# Redesigning a nanobody against a DUF4258 domain-containing protein

The target is the DUF4258 domain-containing protein from Candidatus Aerophobetes bacterium Ae_b3a, shown here as a sequence that may be one domain of it: MTLVSPRLEYTMAFDFSRTTSFRLRAKLLRYVILGKKTWRHIIKERHRGHVQYNEKLIRETLQNPDSIRQSEDDLDVYFYIKKAEKYWVGPGISVTTKEFRYLIVVVEKNRRFIITMYTSPKIQGGKQIWP

The starting binder is a nanobody, numbered like the target sequentially along the chain: EVQLQESGGGLVQAGGSLRLSCAASGRTKRYYFMGWFRQAPGKEREFVAEIFVLVPPTYYADSVKGRFTISRDNAKNTVYLQMNSLKPEDTAVYYCAAFKGDPYDDYYWGQGTQVTVSS

Folding the sequences together gives this model.
Amino acid sequence: MTLVSPRLEYTMAFDFSRTTSFRLRAKLLRYVILGKKTWRHIIKERHRGHVQYNEKLIRETLQNPDSIRQSEDDLDVYFYIKKAEKYWVGPGISVTTKEFRYLIVVVEKNRRFIITMYTSPKIQGGKQIWP
Amino acid sequence: EVQLQESGGGLVQAGGSLRLSCAASGRTKRYYFMGWFRQAPGKEREFVAEIFVLVPPTYYADSVKGRFTISRDNAKNTVYLQMNSLKPEDTAVYYCAAFKGDPYDDYYWGQGTQVTVSS
């Protein structure tokens, strides 16, 4: 059963009740850090609307990206990019994968932390460094 | 730390346009977000618009979508808010804000610039 209710697949979220951060496995960097304040500010407060981000989507994008690009404007920044055709948005938002073709996780590579994440119909910059 | 200087506020008739500018100086590294908030008399400060300084995305409050555009000039470390089709309810002090995208949730604020929209 590869697809269950989208609600069940997208209800998992990082639980910060007993920690202020998570270390997540990431291609090329071994791990990156997701902080509680970053999660609260970027995902819950600014990015609500059409996409509900969850733990599975973030982990999949970091561990099994389709590509990784380095920002040309800030060489310390990597974009982990995954085609969103395998992702579903959360309850109350019904969009096709074509509207959200790419999920992008933005990482600072030296201190290994997640800056933000977002979806986009297109890839908008950076030099591909992987594969 | 980072220092933010707003400019471009003023008095304008309803339906008119203004462009706000926010010049960032000092320690600007690690501030991956810049944006605008506003505060009308007797109200809480509210979010208006935000830009990720490296690439899109941009974000807007519902009340300004389609009328306001946030943009950035990377060479000048300056963020702009183009405000079109202004309404009296847009009257407020507009504050530039800079925000880190790391584990710290620190806003740094400018001094504010008054925008007054007359009917």

Every structure below is computed, and each reported effect rests on how a structure prediction model scores the interface, not on a measurement.

## 1. Tyrosine 32 to histidine, leucine 54 to threonine

Tyr32, in CDR1, hydrogen-bonds to the target's Asp74 and lies against its Val77 and Ile115. Leu54, in CDR2, covers the target's Asp74 and Val77. What the two mutations produce together, where the target is concerned, is a prediction of weaker binding, so the best design so far is still the starting one. The model doesn't place either new side chain reliably. Threonine is smaller and more polar than leucine, which may cost cover over Val77, but the two effects can't be separated.

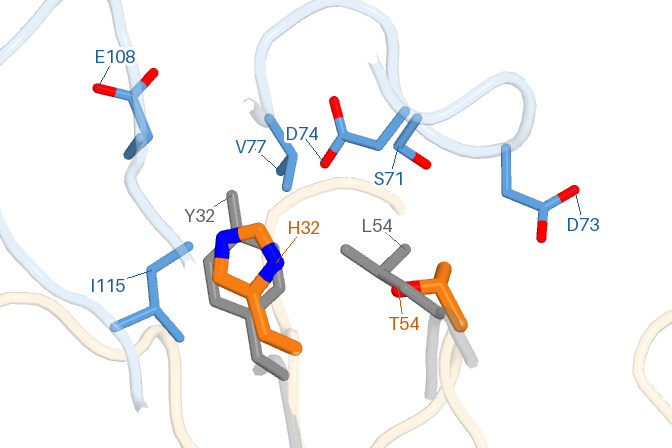
Close-up of tyrosine 32 to histidine and leucine 54 to threonine near the target's Asp74, Val77 and Ile115, with the old side chains gray, the new ones orange and the target's residues blue. The close-ups each come from a single predicted structure, whose polar contacts are dashed; the discussion ignores those that don't recur across predictions.

## 2. Phenylalanine 52 to tyrosine, tyrosine 59 to isoleucine

Both positions are in CDR2. Phe52 sits against the target's Val106 and Thr116, while Tyr59 rests on the target's His47. With both mutations logged, predicted affinity for the target worsens, and the best design so far is unchanged. Neither new side chain has a dependable modelled position, so the contacts don't explain the result. One possibility is that isoleucine, which has no aromatic ring, is a poorer partner for His47.

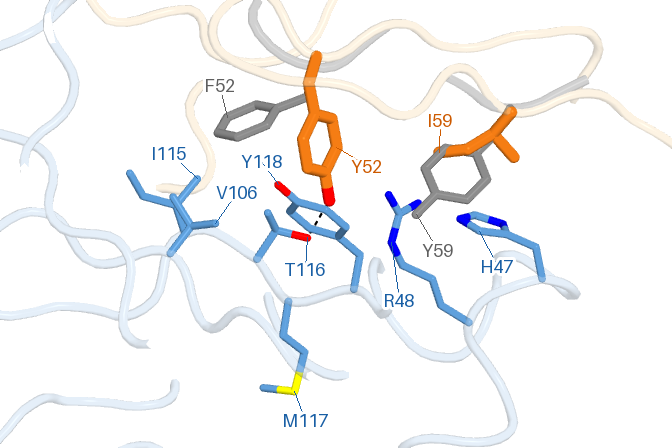
Close-up of phenylalanine 52 to tyrosine and tyrosine 59 to isoleucine, with the target's His47, Val106 and Thr116 among the residues drawn.

## 3. Tyrosine 32 to arginine, tyrosine 59 to phenylalanine, tyrosine 107 to lysine

Tyr32 and Tyr59 keep the roles described above, and Tyr107, in CDR3, hydrogen-bonds to the target's His41. Evaluated with all three mutations, this candidate is predicted to bind about as strongly as the best design so far, which is kept. Arg32 forms salt bridges with the target's Asp74 and Glu108 but comes near its Arg111, a like charge. Phe59 moves onto the target's Arg48 and Tyr118, and Lys107 finds no steady partner. Gains and losses probably cancel.

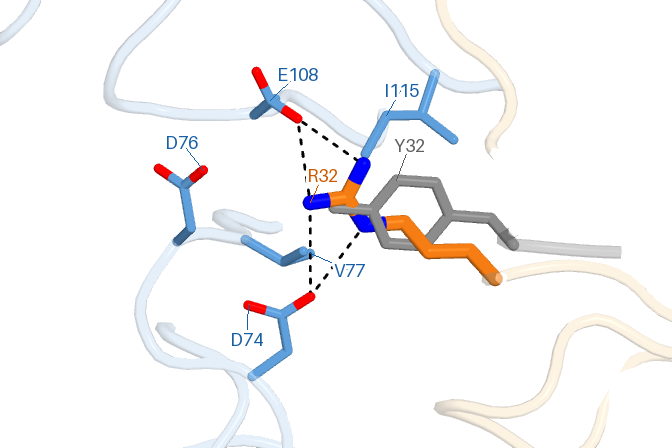
Close-up of tyrosine 32 to arginine, with the target's Asp74, Val77, Glu108 and Ile115 among the residues drawn.

## 4. Glycine 101 to methionine

Gly101, in CDR3, has no side chain to offer and makes only slight contact with the target's Thr38, Phe113, Ile114 and Ile115. What methionine produces here, where the target is concerned, is tighter predicted binding, and this candidate becomes the best design so far. Met101 settles against the target's Thr38, His41 and Ile115, and the binder's Phe52 now reaches Ile115 too. Tyr107 loses its hydrogen bond to His41. The likely reason for the gain is the nonpolar surface that methionine buries where glycine left little.

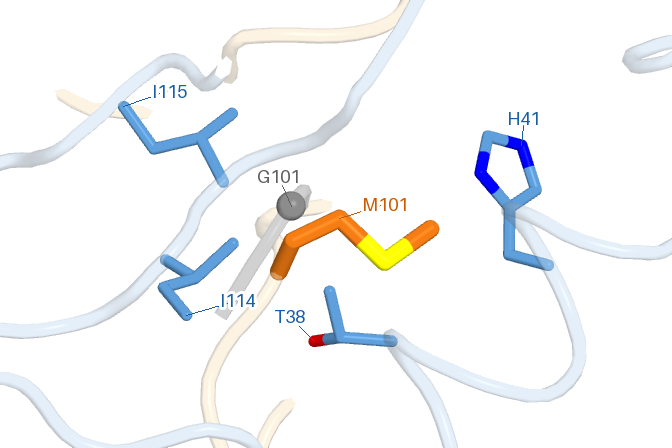
Close-up of glycine 101 to methionine, with the target's Thr38, His41, Ile114 and Ile115.

## 5. Arginine 30 to lysine, tyrosine 32 to leucine, proline 103 to asparagine

In CDR1, Arg30 now forms a salt bridge with the target's Glu108, though close to its Arg111, and Tyr32 still holds Asp74, Val77 and Ile115. Pro103, in CDR3, lies on the target's Phe113. Logged together, the three mutations worsen predicted affinity for the target, and the best design so far stands. Lys30 pairs with the target's Asp76 instead, but Leu32 and Asn103 lose steady contact. Losing Tyr32's mix of polar and aromatic contacts may matter, though no single mutation can be blamed.

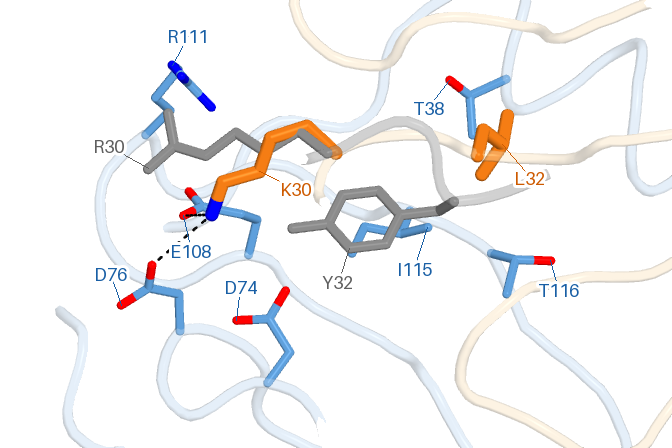
Close-up of arginine 30 to lysine and tyrosine 32 to leucine, with the target's Asp74, Asp76, Glu108 and Ile115 among the residues drawn.

## 6. Tyrosine 32 to serine, tyrosine 59 to glycine, aspartate 102 to threonine

Tyr32 is as before. Tyr59 now covers the target's Arg46 and His47, and Asp102, in CDR3, forms a salt bridge with the target's Arg111 while touching Phe113. Evaluated with these three mutations, the binder is predicted to bind far more weakly than the best design so far, which is retained. None of the new side chains is placed with confidence. Two aromatic rings and a negative charge go at once, so a broad loss of contact is plausible, but its shares are unknown.

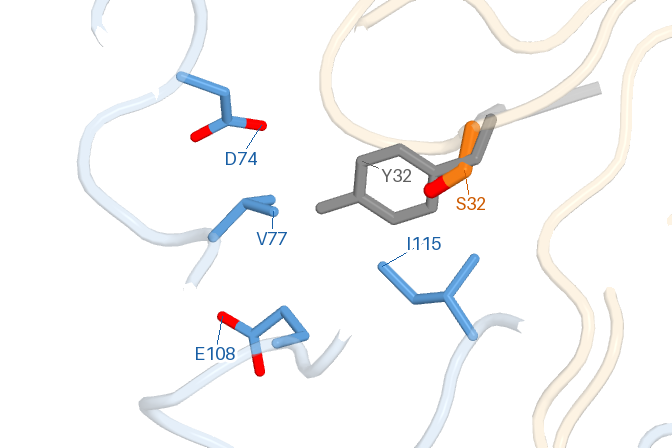
Close-up of tyrosine 32 to serine, with the target's Asp74, Val77, Glu108 and Ile115.

## 7. Tyrosine 59 to methionine

This mutation stands alone, replacing the ring that lies on the target's Arg46 and His47. What it produces, where the target is concerned, is weaker binding by prediction, and the best design so far remains. Met59 shifts to the target's Glu45. Around it, the binder's Glu50 loses its salt bridge with Arg46 and ends up near Glu45, a like charge. That lost charge pairing is the likeliest reason.

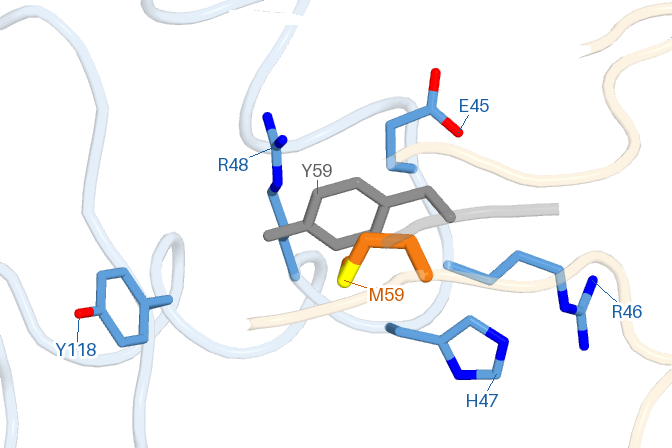
Close-up of tyrosine 59 to methionine, with the target's Glu45, Arg46 and His47 among the residues drawn.

## 8. Tyrosine 32 to arginine, tyrosine 59 to isoleucine

Both tyrosines start from the contacts already described: Tyr32 with the target's Asp74, Val77 and Ile115, Tyr59 with its Arg46 and His47. With the pair logged, predicted affinity for the target worsens greatly, and the best design so far is kept. Neither replacement has a reliable modelled position, so the contacts offer no explanation. Arginine 32 also appeared in a candidate predicted to hold its ground, which makes it hard to blame on its own.

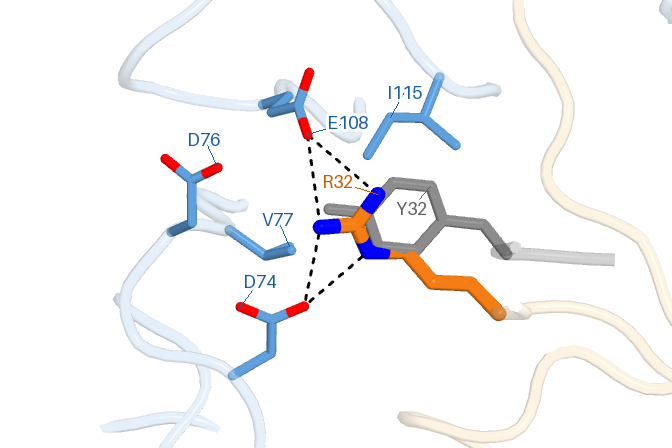
Close-up of tyrosine 32 to arginine, with the target's Asp74, Val77, Glu108 and Ile115 among the residues drawn.

## 9. Glutamate 50 to glutamine, tyrosine 59 to phenylalanine

Glu50, in CDR2, forms a salt bridge with the target's Arg46 and hydrogen bonds to its His41 and His47. Tyr59 sits beside it on Arg46 and His47. Evaluated with both mutations, this binder is predicted to be far weaker than the best design so far, which stays. Gln50 keeps only a faint touch on His41, Phe59 turns to His41 and Glu45, and the whole binder shifts. Glutamine carries no charge to pair with Arg46, a probable part of the loss.

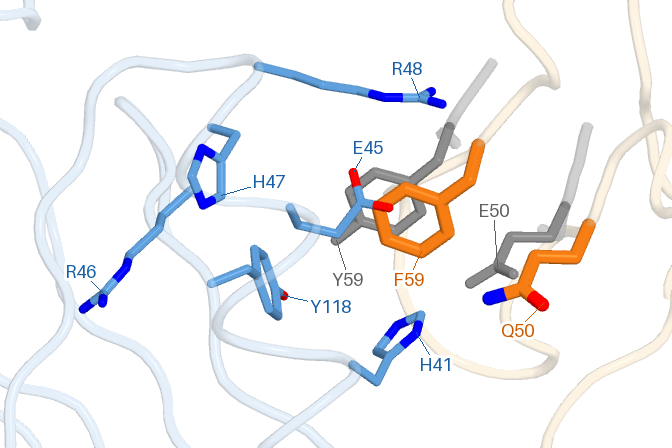
Close-up of glutamate 50 to glutamine and tyrosine 59 to phenylalanine, with the target's His41, Glu45, Arg46 and His47 among the residues drawn.

## 10. Proline 57 to isoleucine, aspartate 102 to serine

Pro57, in CDR2, rests on the target's Tyr118. Asp102 pairs with the target's Arg111 and touches Phe113. What the two mutations produce, where the target is concerned, is tighter predicted binding, and both are carried forward in the new best design so far. Ile57 stays on Tyr118 and Ser102 stays on Phe113, but the salt bridge with Arg111 is gone. The listed contacts don't account for the gain; isoleucine's larger nonpolar side chain may help.

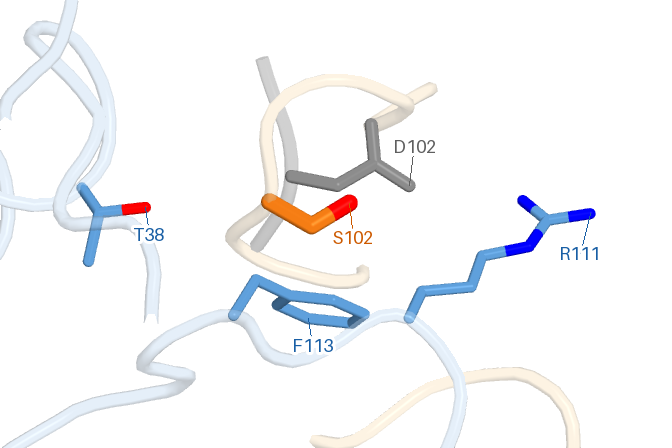
Close-up of aspartate 102 to serine, with the target's Thr38, Arg111 and Phe113.

## 11. Lysine 100 to serine, tyrosine 104 to aspartate

Both are in CDR3. Lys100 has no steady contact, and Tyr104 lies on the target's Arg111. Logged together, the mutations improve predicted affinity for the target, and both enter the best design so far. Asp104 forms a salt bridge with Arg111, while Ser100 grazes the target's Phe113 and Ile115. Opposite charge is a sound reason for aspartate to suit this spot, though the lysine's removal could contribute.

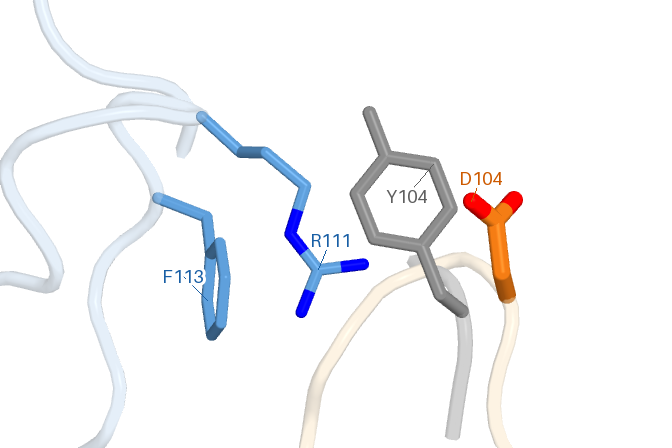
Close-up of tyrosine 104 to aspartate, with the target's Arg111 and Phe113.

## 12. Valine 53 to leucine, proline 56 to glycine, tyrosine 107 to aspartate

Val53 and Pro56, in CDR2, have no steady contact with the target. Tyr107 only grazes the target's His41, Glu45 and Arg46. Evaluated with all three mutations, this binder is predicted to bind more strongly than the best design so far and takes its place. Leu53 and Gly56 still touch nothing steadily, whereas Asp107 forms a salt bridge with the target's Lys37. That new pairing is the clearest candidate for the gain, without ruling out the CDR2 changes.

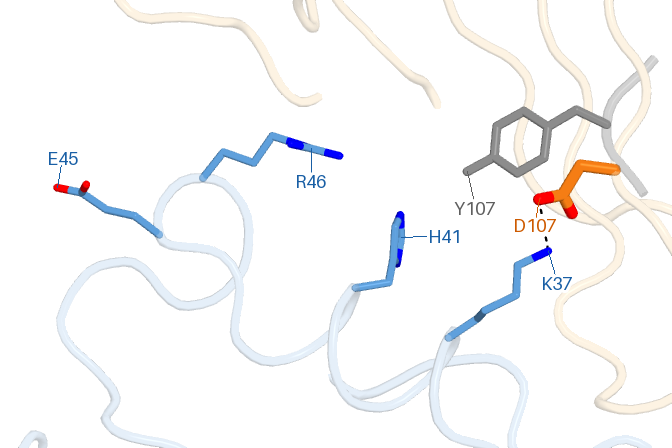
Close-up of tyrosine 107 to aspartate, with the target's Lys37, His41, Glu45 and Arg46.

## 13. Phenylalanine 33 to lysine, phenylalanine 52 to arginine, tyrosine 59 to aspartate

Phe33, in CDR1, sits on the target's His41, His47 and Thr116. Phe52 covers Val106, Ile115, Thr116 and Tyr118, and Tyr59 covers Arg46 and His47. What the three mutations produce, where the target is concerned, is far weaker predicted binding; the best design so far holds. Lys33 and Arg52 both pair with the target's Glu45, and Asp59 hydrogen-bonds to His47, but the binder shifts and Glu50 loses Arg46. The new polar contacts probably don't repay the lost aromatic cover.

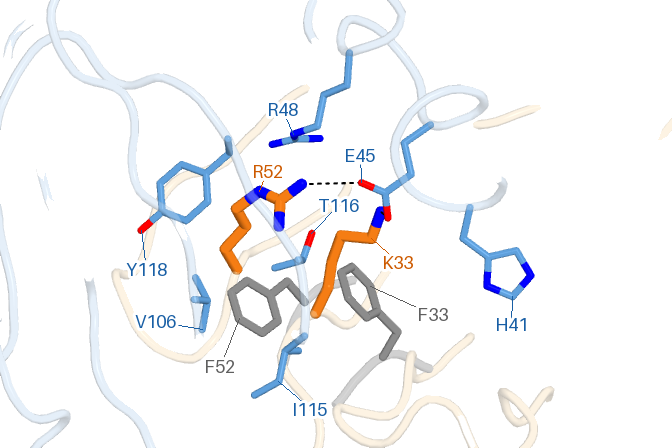
Close-up of phenylalanine 33 to lysine and phenylalanine 52 to arginine, with the target's Glu45, Val106, Ile115 and Tyr118 among the residues drawn.

## 14. Glutamate 50 to valine

Here Glu50 changes alone, giving up its salt bridge with the target's Arg46 and its hydrogen bonds to His41 and His47. With the mutation logged, predicted affinity for the target worsens, and the best design so far is unchanged. Val50 makes only passing contact with Arg46. A nonpolar side chain can't replace a negative charge among these basic and polar residues, which likely explains the drop.

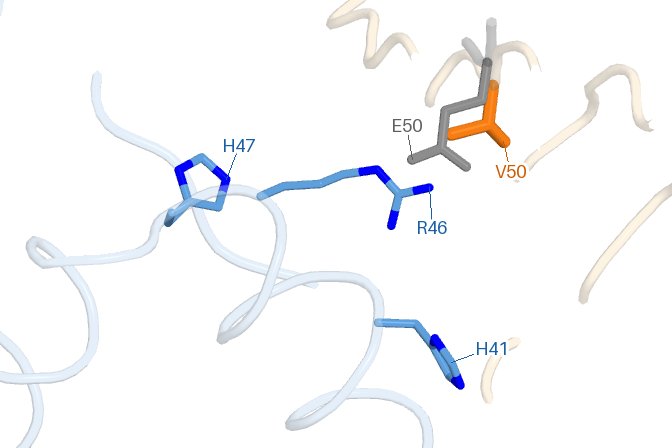
Close-up of glutamate 50 to valine, with the target's His41, Arg46 and His47.

## 15. Tyrosine 32 to phenylalanine, phenylalanine 52 to serine

Tyr32 now lies on the target's Phe113 and Ile115, and Phe52 on its Val106, Ile115, Thr116 and Tyr118. Evaluated with both mutations, this binder is predicted to be far weaker than the best design so far, which remains. Phe32 keeps the same contacts as the tyrosine, but Ser52 has no steady contact at all. The small, polar serine is therefore the likelier cause, though the pair was not split.

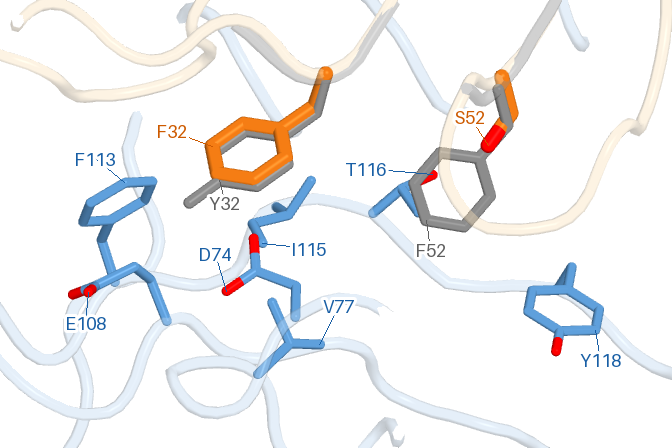
Close-up of tyrosine 32 to phenylalanine and phenylalanine 52 to serine, with the target's Val106, Phe113, Ile115 and Tyr118 among the residues drawn.

## 16. Tyrosine 59 to serine

Tyr59 again covers the target's Arg46 and His47, and this time it changes alone. What serine produces, where the target is concerned, is essentially unaltered binding, by prediction, and the best design so far keeps its tyrosine. Ser59 still touches Arg46 and hydrogen-bonds to that residue's backbone. This hydrogen bond may make up for the lost ring and its contact with His47.

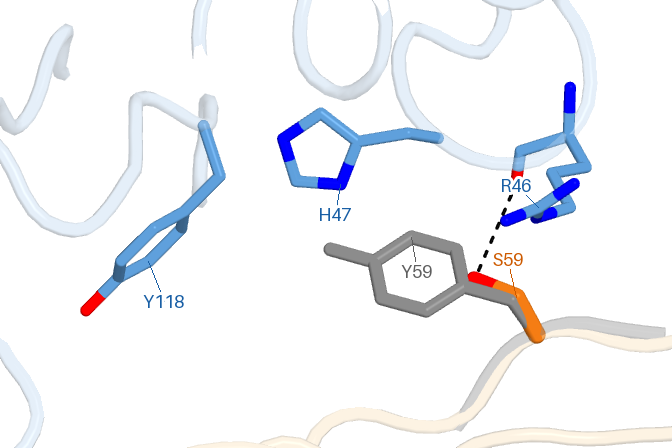
Close-up of tyrosine 59 to serine, with the target's Arg46, His47 and Tyr118.

## The final design

The overall best is the candidate that introduced leucine 53, glycine 56 and aspartate 107. It also carries isoleucine 57, serine 100, methionine 101, serine 102 and aspartate 104, and is predicted to bind far more strongly than the starting nanobody: EVQLQESGGGLVQAGGSLRLSCAASGRTKRYYFMGWFRQAPGKEREFVAEIFLLVGITYYADSVKGRFTISRDNAKNTVYLQMNSLKPEDTAVYYCAAFSMSPDDDDYWGQGTQVTVSS

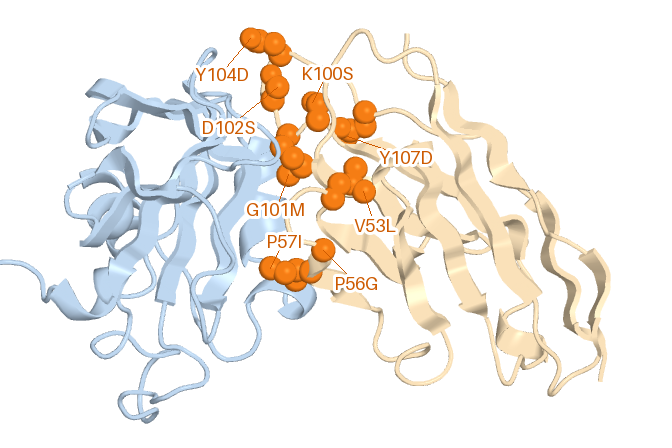
The whole final complex, with the target pale blue, the binder pale orange and the side chains that differ from the start shown as orange spheres.

## What this target wants from a binder

The predictions favor a nonpolar, aromatic center with well-placed charges around it. At position 52, phenylalanine covers the target's Val106, Ile115, Thr116 and Tyr118; every candidate that replaced it is predicted to be weaker, though always with other mutations present. Position 101 favors methionine over glycine, the clearest single gain.

Position 50 favors glutamate, facing the target's Arg46, His41 and His47. Valine alone weakens the prediction, and glutamine does so in company. In CDR3, aspartates at 104 and 107 suit the target's Arg111 and Lys37, although each arrived with other changes. Negative charge isn't needed everywhere: serine at 102 belongs to an improved candidate.

Position 59 is more forgiving than it looks. Serine alone matches tyrosine, while methionine alone does not. Position 32 is less certain, because its mutations were never tested alone; tyrosine is the safe choice, and arginine held level in one combination but not in another.

What to avoid, on these predictions, is removing glutamate 50's charge or trading phenylalanine 52 for a small or charged side chain. New salt bridges help little if the central contacts are lost.